# Mutational analysis of a minibinder against a plasmid stabilization protein

The target is a plasmid stabilization protein from Eubacteriales.

Target sequence: MPGSSSEFKVFLSVKALKQLKSLDLTVQKRIKVAVKKLEVFPPALEIGKVKTRPGEFKLRVGDWRIFFRYDFSIQQVEIIAIRPREHAYD

Starting binder: QEEEERSKRAVKFIKMIIEDYMPPGKERLKRAKKAKKSGDYEIARADVRYFYAIKFAMAEEFQDLLKNLPMPKSAKKEVLKLFEEVWNELDKEQ

Backbone model:
């Protein structure tokens, strides 16, 4: 029998929304597709950990890194920031 | 096959979540030991208090995770064993 999966509500922080809107529309669409995959746990994505920020995770979309965190108590995912790969620390 | 792959991804991600508590927990114990050795007992006591706050935050998140994520029995057993390993490892820190 297939295992159960949970649905999470994904939302962007004010910072992440501004960063997304500043990008080319083609890139915005690719990021939105990837971010939507976080609605299902476990996500079918390659997820990395942000070692300097406990509880924070990252995924890659082309030349961009998307930073996020899960809140299992209310089944939400917050998209924290969207940054170019070489400037992802910010 | 699909279910097994999905279960493995869930366990892997939960492992990352739980193990993320290890470094800050170990650091607080290290600081408490150093403070105690130099006679700074009030500081040592505060660091021990933070250590337990970290352990209980880990337990609280794990509890929410188990309550709110449906997963197969085998996956639940595996993540419970993982949680116990991390919990016990934090107690061994010195």
């Amino acid at each position: 029998m297939p295992g159960s999966s949970s649905e999470f509500k994904v939302f962007l922080s004010v910072k992440a929304l501004k960063q997304l809107k500043s990008l080319d529309l083609t890139v915005q669409k690719r990021i939105k597709v990837a971010v939507k995959k976080l609605e299902v746990f476990p996500p079918a994505l390659e997820i990395g950990k942000v070692k300097t920020r406990p509880g924070e995770f990252k995924l890659r979309v082309g030349d961009w890194r998307i930073f996020f965190r899960y809140d299992f108590s209310i089944q939400q995912v917050e998209i924290i920031a969207i940054r170019p790969r070489e400037h992802a620390y910010d | 096959q699909e279910e097994e792959e999905r279960s493995k991804r869930a366990v892997k991600f939960i492992k990352m979540i739980i193990e993320d508590y290890m470094p800050p927990g170990k650091e607080r114990l290290k600081r408490a030991k150093k403070a105690k050795k130099s006679g700074d007992y009030e500081i040592a006591r505060a660091d021990v208090r933070y250590f337990y706050a970290i352990k209980f935050a880990m337990a609280e998140e794990f509890q929410d995770l188990l309550k709110n994520l449906p997963m197969p029995k085998s996956a639940k057993k595996e993540v419970l064993k993982l949680f116990e390993e991390v919990w016990n490892e934090l107690d061994k820190e010195q």

All structures and outcomes are computed predictions, untested by experiment.

## Step 1: E61→I + P70→D

Binder E61, in helix 2, rests against target F72, and loop residue P70 against target S4. As a result of these mutations, predicted affinity is lost, so the starting sequence remains the working design. The variant cannot be placed reliably; exchanging a rigid proline for a charge may unsettle the loop.

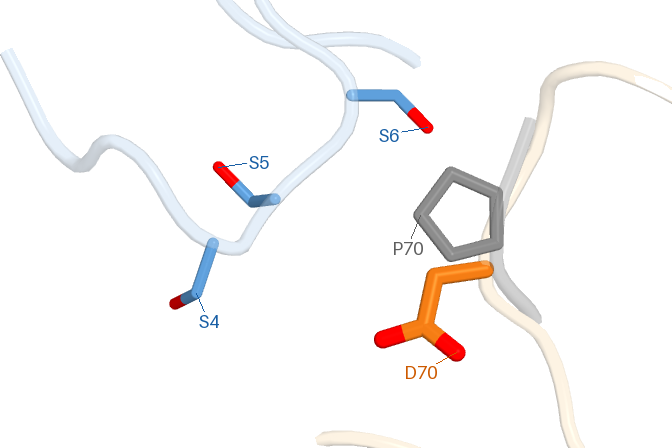
P70→D near target S4, S5 and S6, with the old side chain gray, the new one orange and target residues blue. Each close-up shows one of several predicted models, with close polar atoms joined by dashes; some don't hold up in repeat predictions, and the text doesn't count them.

## Step 2: R9→H + F13→Y

In helix 1, R9 contacts target P42 and A44, while F13 sits among target F41, P43, I47, F57 and Y70. The pair seems to diminish predicted affinity sharply and is dropped. No dependable complex emerges, possibly because tyrosine brings a hydroxyl into a largely nonpolar pocket.

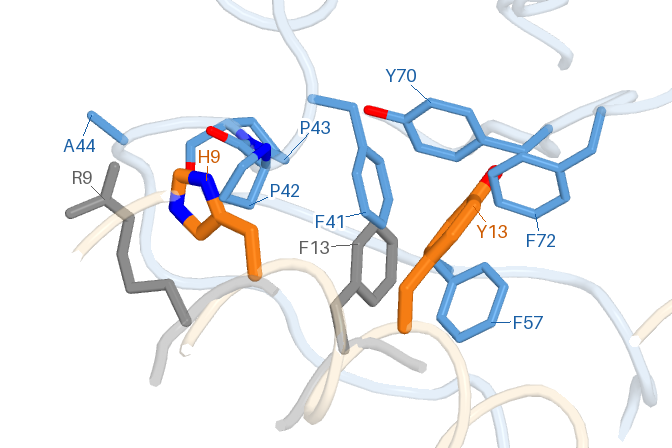
R9→H + F13→Y, overlaid on the earlier pose, with target F41, P42, F57 and Y70.

## Step 3: R9→A + A10→S

Both helix 1 residues touch target P42. The predicted consequence is that binding worsens, and neither mutation is kept. The binder's position is uncertain, but polar serine may suit the proline ring less well than alanine does.

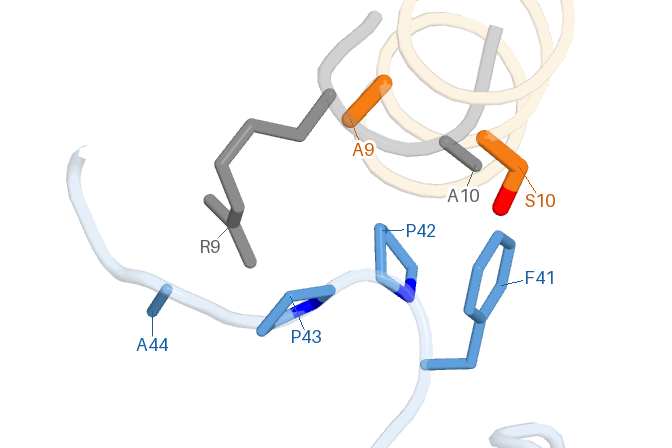
R9→A + A10→S beside target P42 and A44.

## Step 4: M16→S + N68→L

M16, in helix 1, covers target I47 and F57; N68, ending helix 2, hydrogen-bonds with target S6, F72 and Q75. Modelled binding trails far behind the working design, with no trustworthy placement. Serine offers little hydrophobic surface and leucine's side chain cannot hydrogen-bond, so either could be responsible.

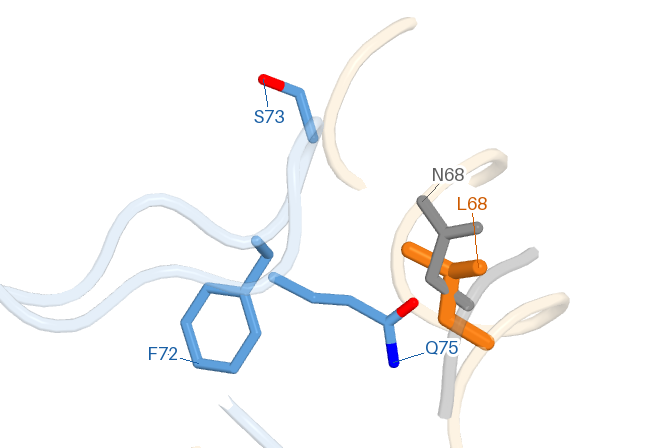
N68→L beside target F72, S73 and Q75.

## Step 5: F13→R + P72→A

F13 occupies the aromatic pocket, whereas binder loop residue P72 only grazes target G3. Applied to the working design, the pair strongly disfavors predicted binding and is discarded. The complex is unresolved; burying arginine's charge is a plausible cost.

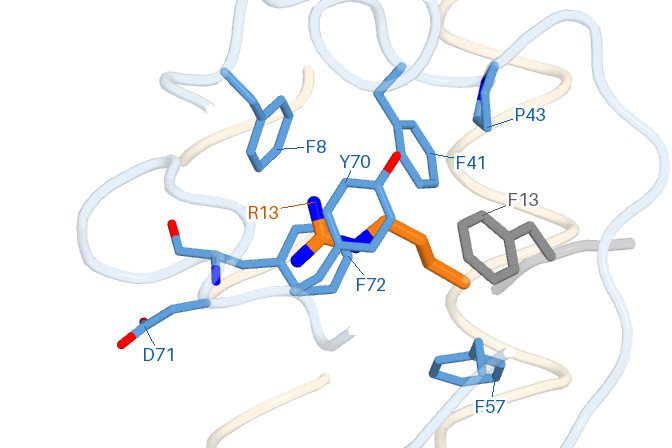
F13→R, overlaid on the earlier pose, with target F41, F57 and Y70.

## Step 6: A10→S + L69→F

A10 touches target P42, and loop residue L69 nestles against target F8, F41 and F72. With these mutations, much predicted affinity is lost, and both are rejected. No clear arrangement emerges. Phenylalanine may crowd its aromatic neighbors, although serine also featured in the loss at step 3.

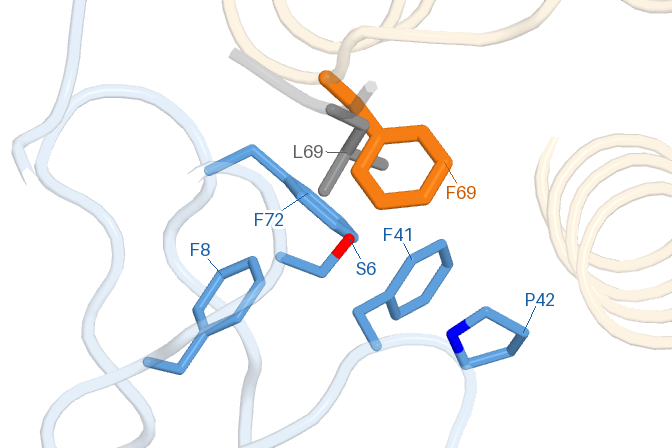
L69→F among target F8, F41 and F72.

## Step 7: R6→Q + D64→F

R6, in helix 1, meets target P42; D64, in helix 2, meets target F72 and S73. The pair appears to diminish computed affinity and is set aside. Without a reliable structure, the cause is unclear.

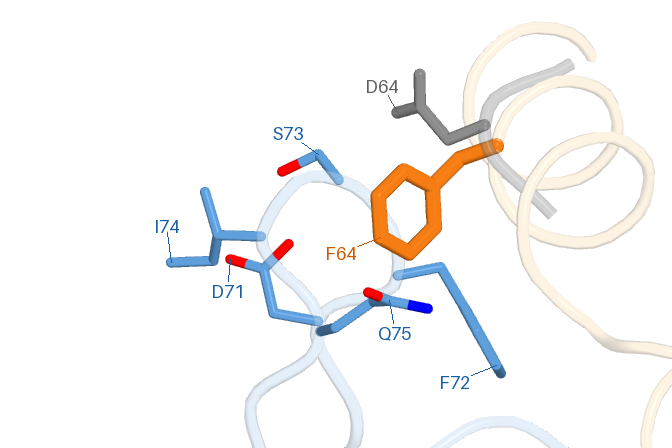
D64→F, overlaid on the earlier pose, with target F72 and S73.

## Step 8: R6→D + M16→L

R6 lies against target P42, and M16 against target I47 and F57. Here predicted binding worsens, leaving the working design unchanged. New contacts cannot be assigned, but branched leucine may fit less readily than flexible methionine, or the charge reversal may be costly.

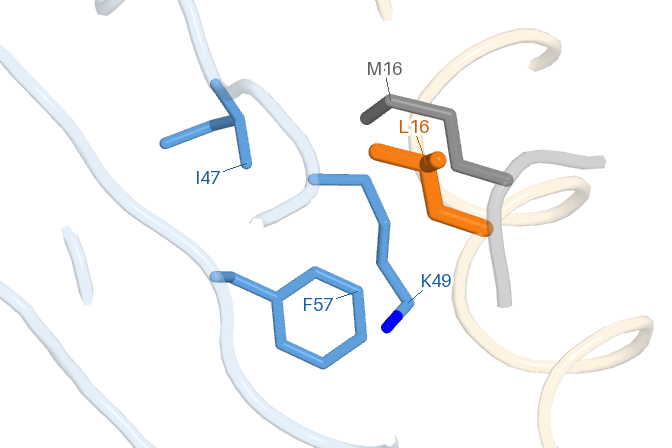
M16→L beside target I47, K49 and F57.

## Step 9: F13→Y + N68→P

F13 fills the pocket lined by target F41 and Y70, and N68 hydrogen-bonds to the backbone of target F72. Expected binding trails that of the working design, and the geometry is uncertain. Besides the possible hydroxyl penalty, proline removes hydrogen-bond donors and may distort the helix end.

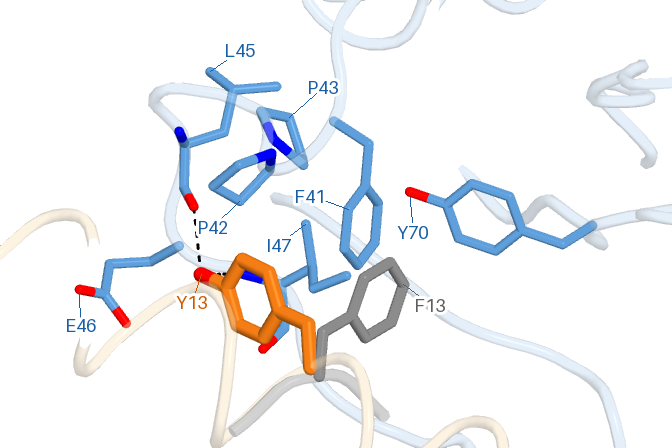
F13→Y among target F41, P43, I47 and Y70.

## Step 10: E3→N + E61→R + L65→I

E3, early in helix 1, touches target G3, while helix 2 residues E61 and L65 contact target F72. The combination is predicted to be binding-neutral and is not adopted. N3 has no lasting contact, R61 brushes target G55, Y70 and F72, and I65 retains target F72. The weakened contacts probably contribute little.

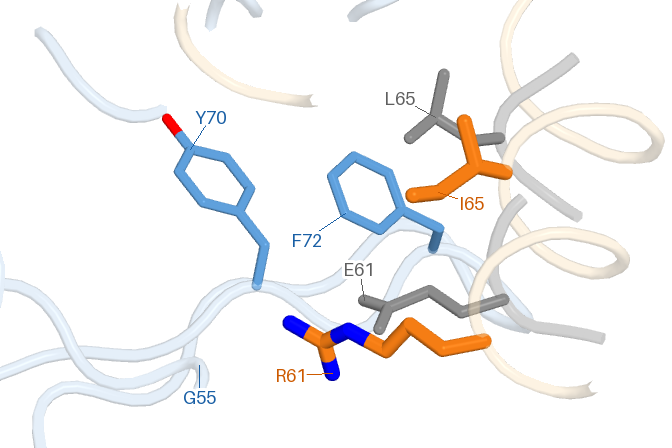
E61→R + L65→I near target G55, Y70 and F72.

## Step 11: A10→W + N68→H

A10 faces target P42, and N68 bonds with target S6, F72 and Q75. As a result of this pair, modelled affinity falls, and neither is retained. The placement is unreliable; tryptophan may be too bulky, and histidine may miss asparagine's hydrogen-bond geometry.

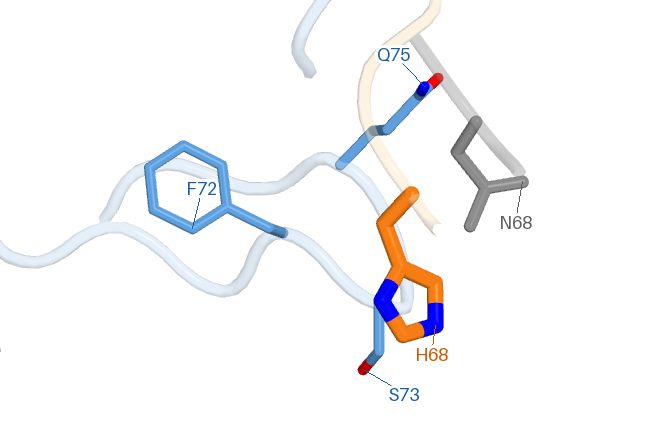
N68→H beside target F72, S73 and Q75.

## Step 12: R9→V + E61→Q

R9 contacts target P42 and A44, and E61 contacts target F72. The pair seems to leave predicted affinity intact, and the working design stands. The binder shifts, bringing V9 to target L45 and Q61 to target S73. Gains along helix 1 may offset contacts lost by binder D64 and N68.

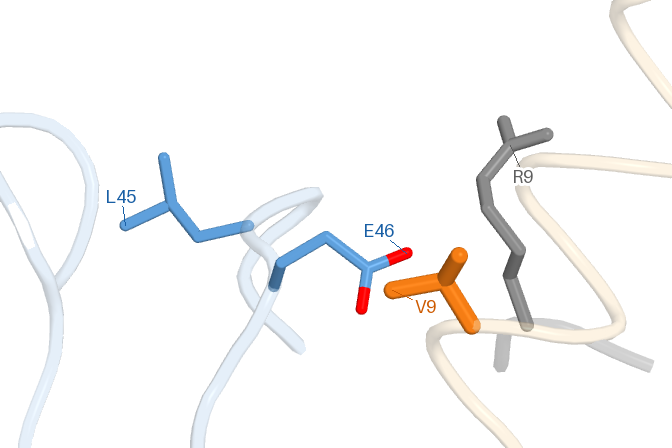
R9→V near target L45 and E46, with the old binder overlaid on the new pose.

## Step 13: S7→N + A10→K

In helix 1, S7 has no persistent target partner, while A10 touches target P42. The predicted consequence is that binding improves, making this the working design. The binder shifts and K10 reaches target P42 and A44, while N7 remains unengaged. Lysine's slender chain may add packing without tryptophan's bulk, although the two mutations are not separated.

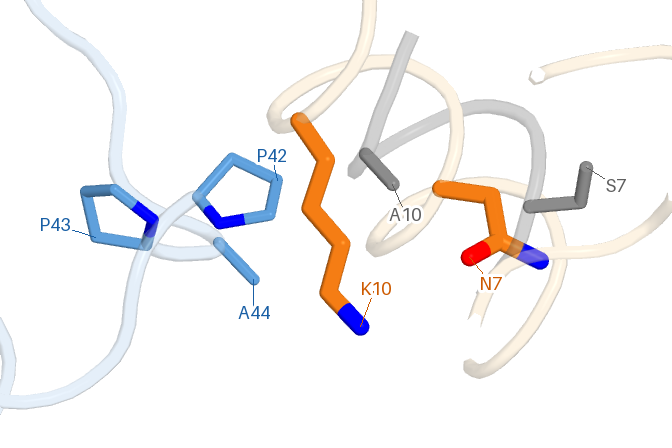
S7→N + A10→K near target P42 and A44, with the old binder overlaid on the new pose.

## Step 14: D20→S + K30→R

Further along helix 1, D20 now forms a salt bridge with target K49; K30 makes no stable target contact. Predicted binding far surpasses that of the working design, and both mutations carry forward. S20 lies against target P54 and hydrogen-bonds to the backbone of target G55, while R30 stays unengaged. In the shifted complex, binder E19 takes over the salt bridge and K10 reaches target F41. A small polar residue may seat better against this target loop, though R30 could contribute indirectly.

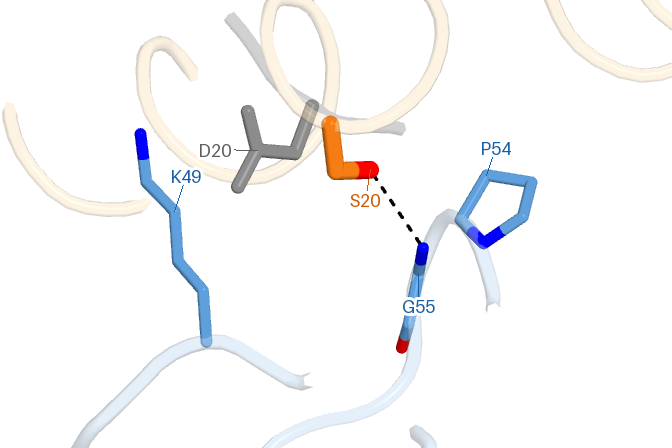
D20→S beside target K49, P54 and G55.

## Step 15: R9→E + L69→M

R9 touches target P42, and L69 contacts target F8, F41 and F72. Applied to the working design, the pair greatly disfavors modelled binding and is dropped. No convincing complex results. The aromatic cluster may prefer leucine's shape, or glutamate may be repelled by target E46.

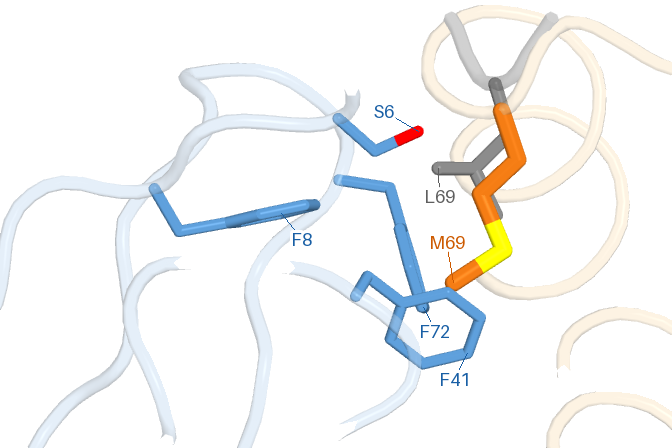
L69→M, overlaid on the earlier pose, with target F8, F41 and F72.

## Step 16: F13→Y + E19→Q

F13's pocket now includes target F68, and E19, also in helix 1, pairs with target K49. Through these mutations, predicted affinity drops steeply, and both are rejected. Contacts are indeterminate. Tyrosine again accompanies a loss, but removing the salt bridge may also matter.

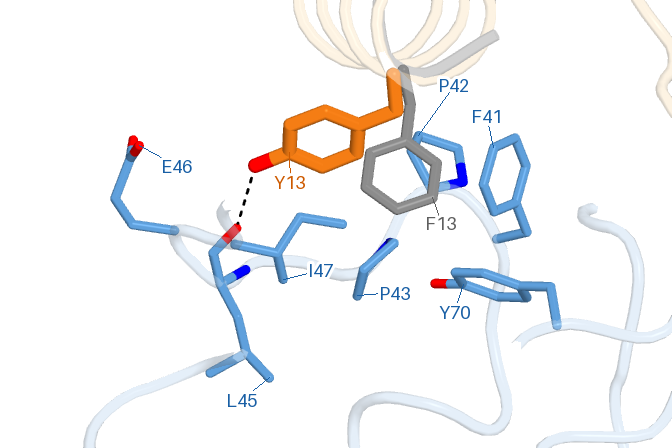
F13→Y among target F41, P43, I47 and Y70.

## Step 17: R9→L + S20→Q

R9 meets target P42, while S20 engages target P54 and G55. The pair seems to diminish computed affinity severely and is discarded. L9 moves to target A44, L45 and E46. Q20 touches target K49, P54, G55 and F57 but lacks the backbone hydrogen bond, and binder E19 loses its salt bridge. The longer glutamine may displace the helix.

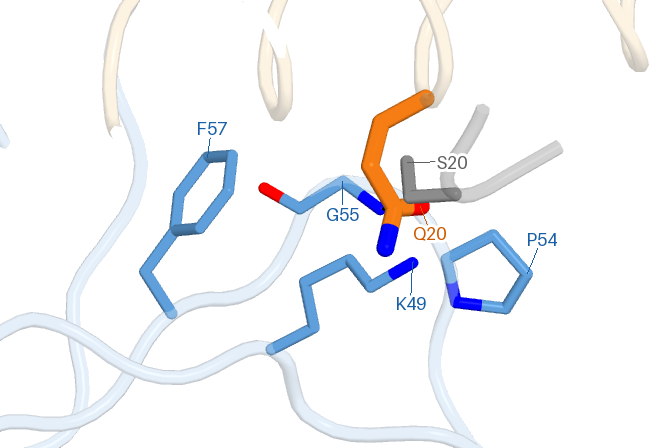
S20→Q beside target K49, P54, G55 and F57.

## Step 18: E61→I + P70→Q

E61 now only skims target G55, R69, Y70 and F72, while P70 contacts target S4 and S5. Predicted binding holds, and the working design is unchanged. I61 settles against target F72, Q70 disengages, and binder E19 loses its salt bridge. This tolerance suggests that aspartate caused the loss in step 1, although the background differs.

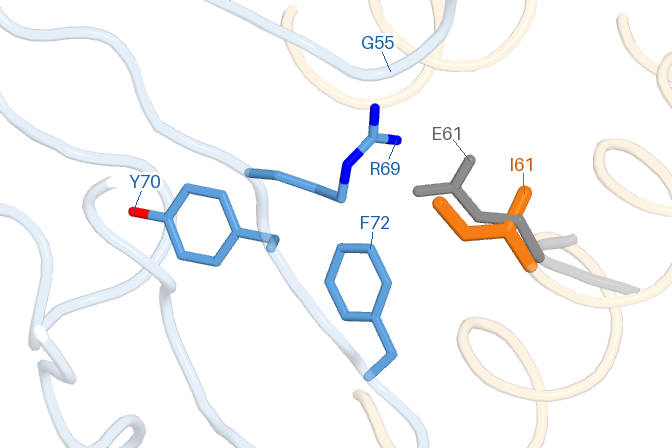
E61→I near target R69, Y70 and F72.

## Step 19: R6→L + M58→L + L65→I

R6 lightly touches target P42; in helix 2, M58 has no regular target partner and L65 contacts target F72. Predicted binding surpasses that of the working design, and all three mutations are kept. Their contacts are essentially unchanged, while binder F13 gains target P42. The contacts do not clearly explain the improvement.

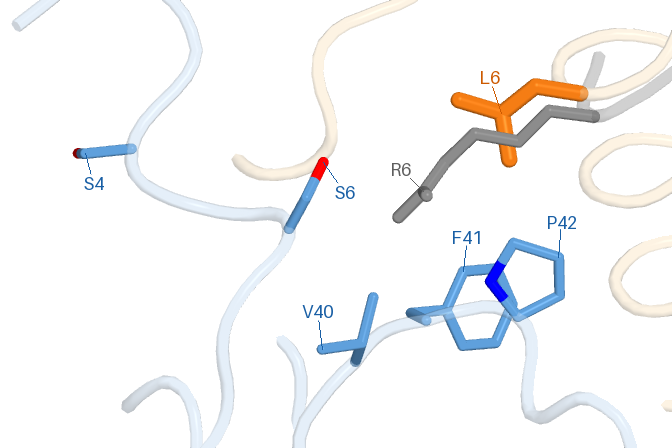
R6→L near target V40, F41 and P42.

## Final design and target preferences

The best design carries R6→L + S7→N + A10→K + D20→S + K30→R + M58→L + L65→I. Its interface is modelled with confidence, and its predicted binding is far better than at the start.

Final binder: QEEEELNKRKVKFIKMIIESYMPPGKERLRRAKKAKKSGDYEIARADVRYFYAIKFALAEEFQDILKNLPMPKSAKKEVLKLFEEVWNELDKEQ

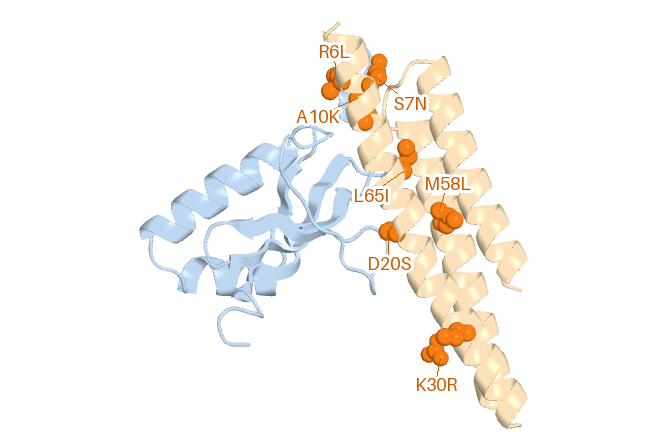
The final complex, with the target pale blue, the binder pale orange and side chains differing from the start as orange spheres.

The predictions favor a hydrophobic helix 1 face, with F13 at its center and I14, M16 and I17 helping cover target F41, I47 and F57. At its edges, they favor lysine at binder position 10, over target P42, and a small hydrogen-bonding serine at 20, against target G55. Around target F72, they favor aliphatic residues at binder positions 65 and 69 and hydrogen-bonding asparagine at 68. Position 61 accepts varied chemistry.

The changes to avoid appear to be a hydroxyl or charge at 13, serine or tryptophan at 10, glutamine at 20, aspartate at 70, and the tested replacements of binder M16, N68 and L69. Because every mutation is tested alongside others, these preferences remain inferences.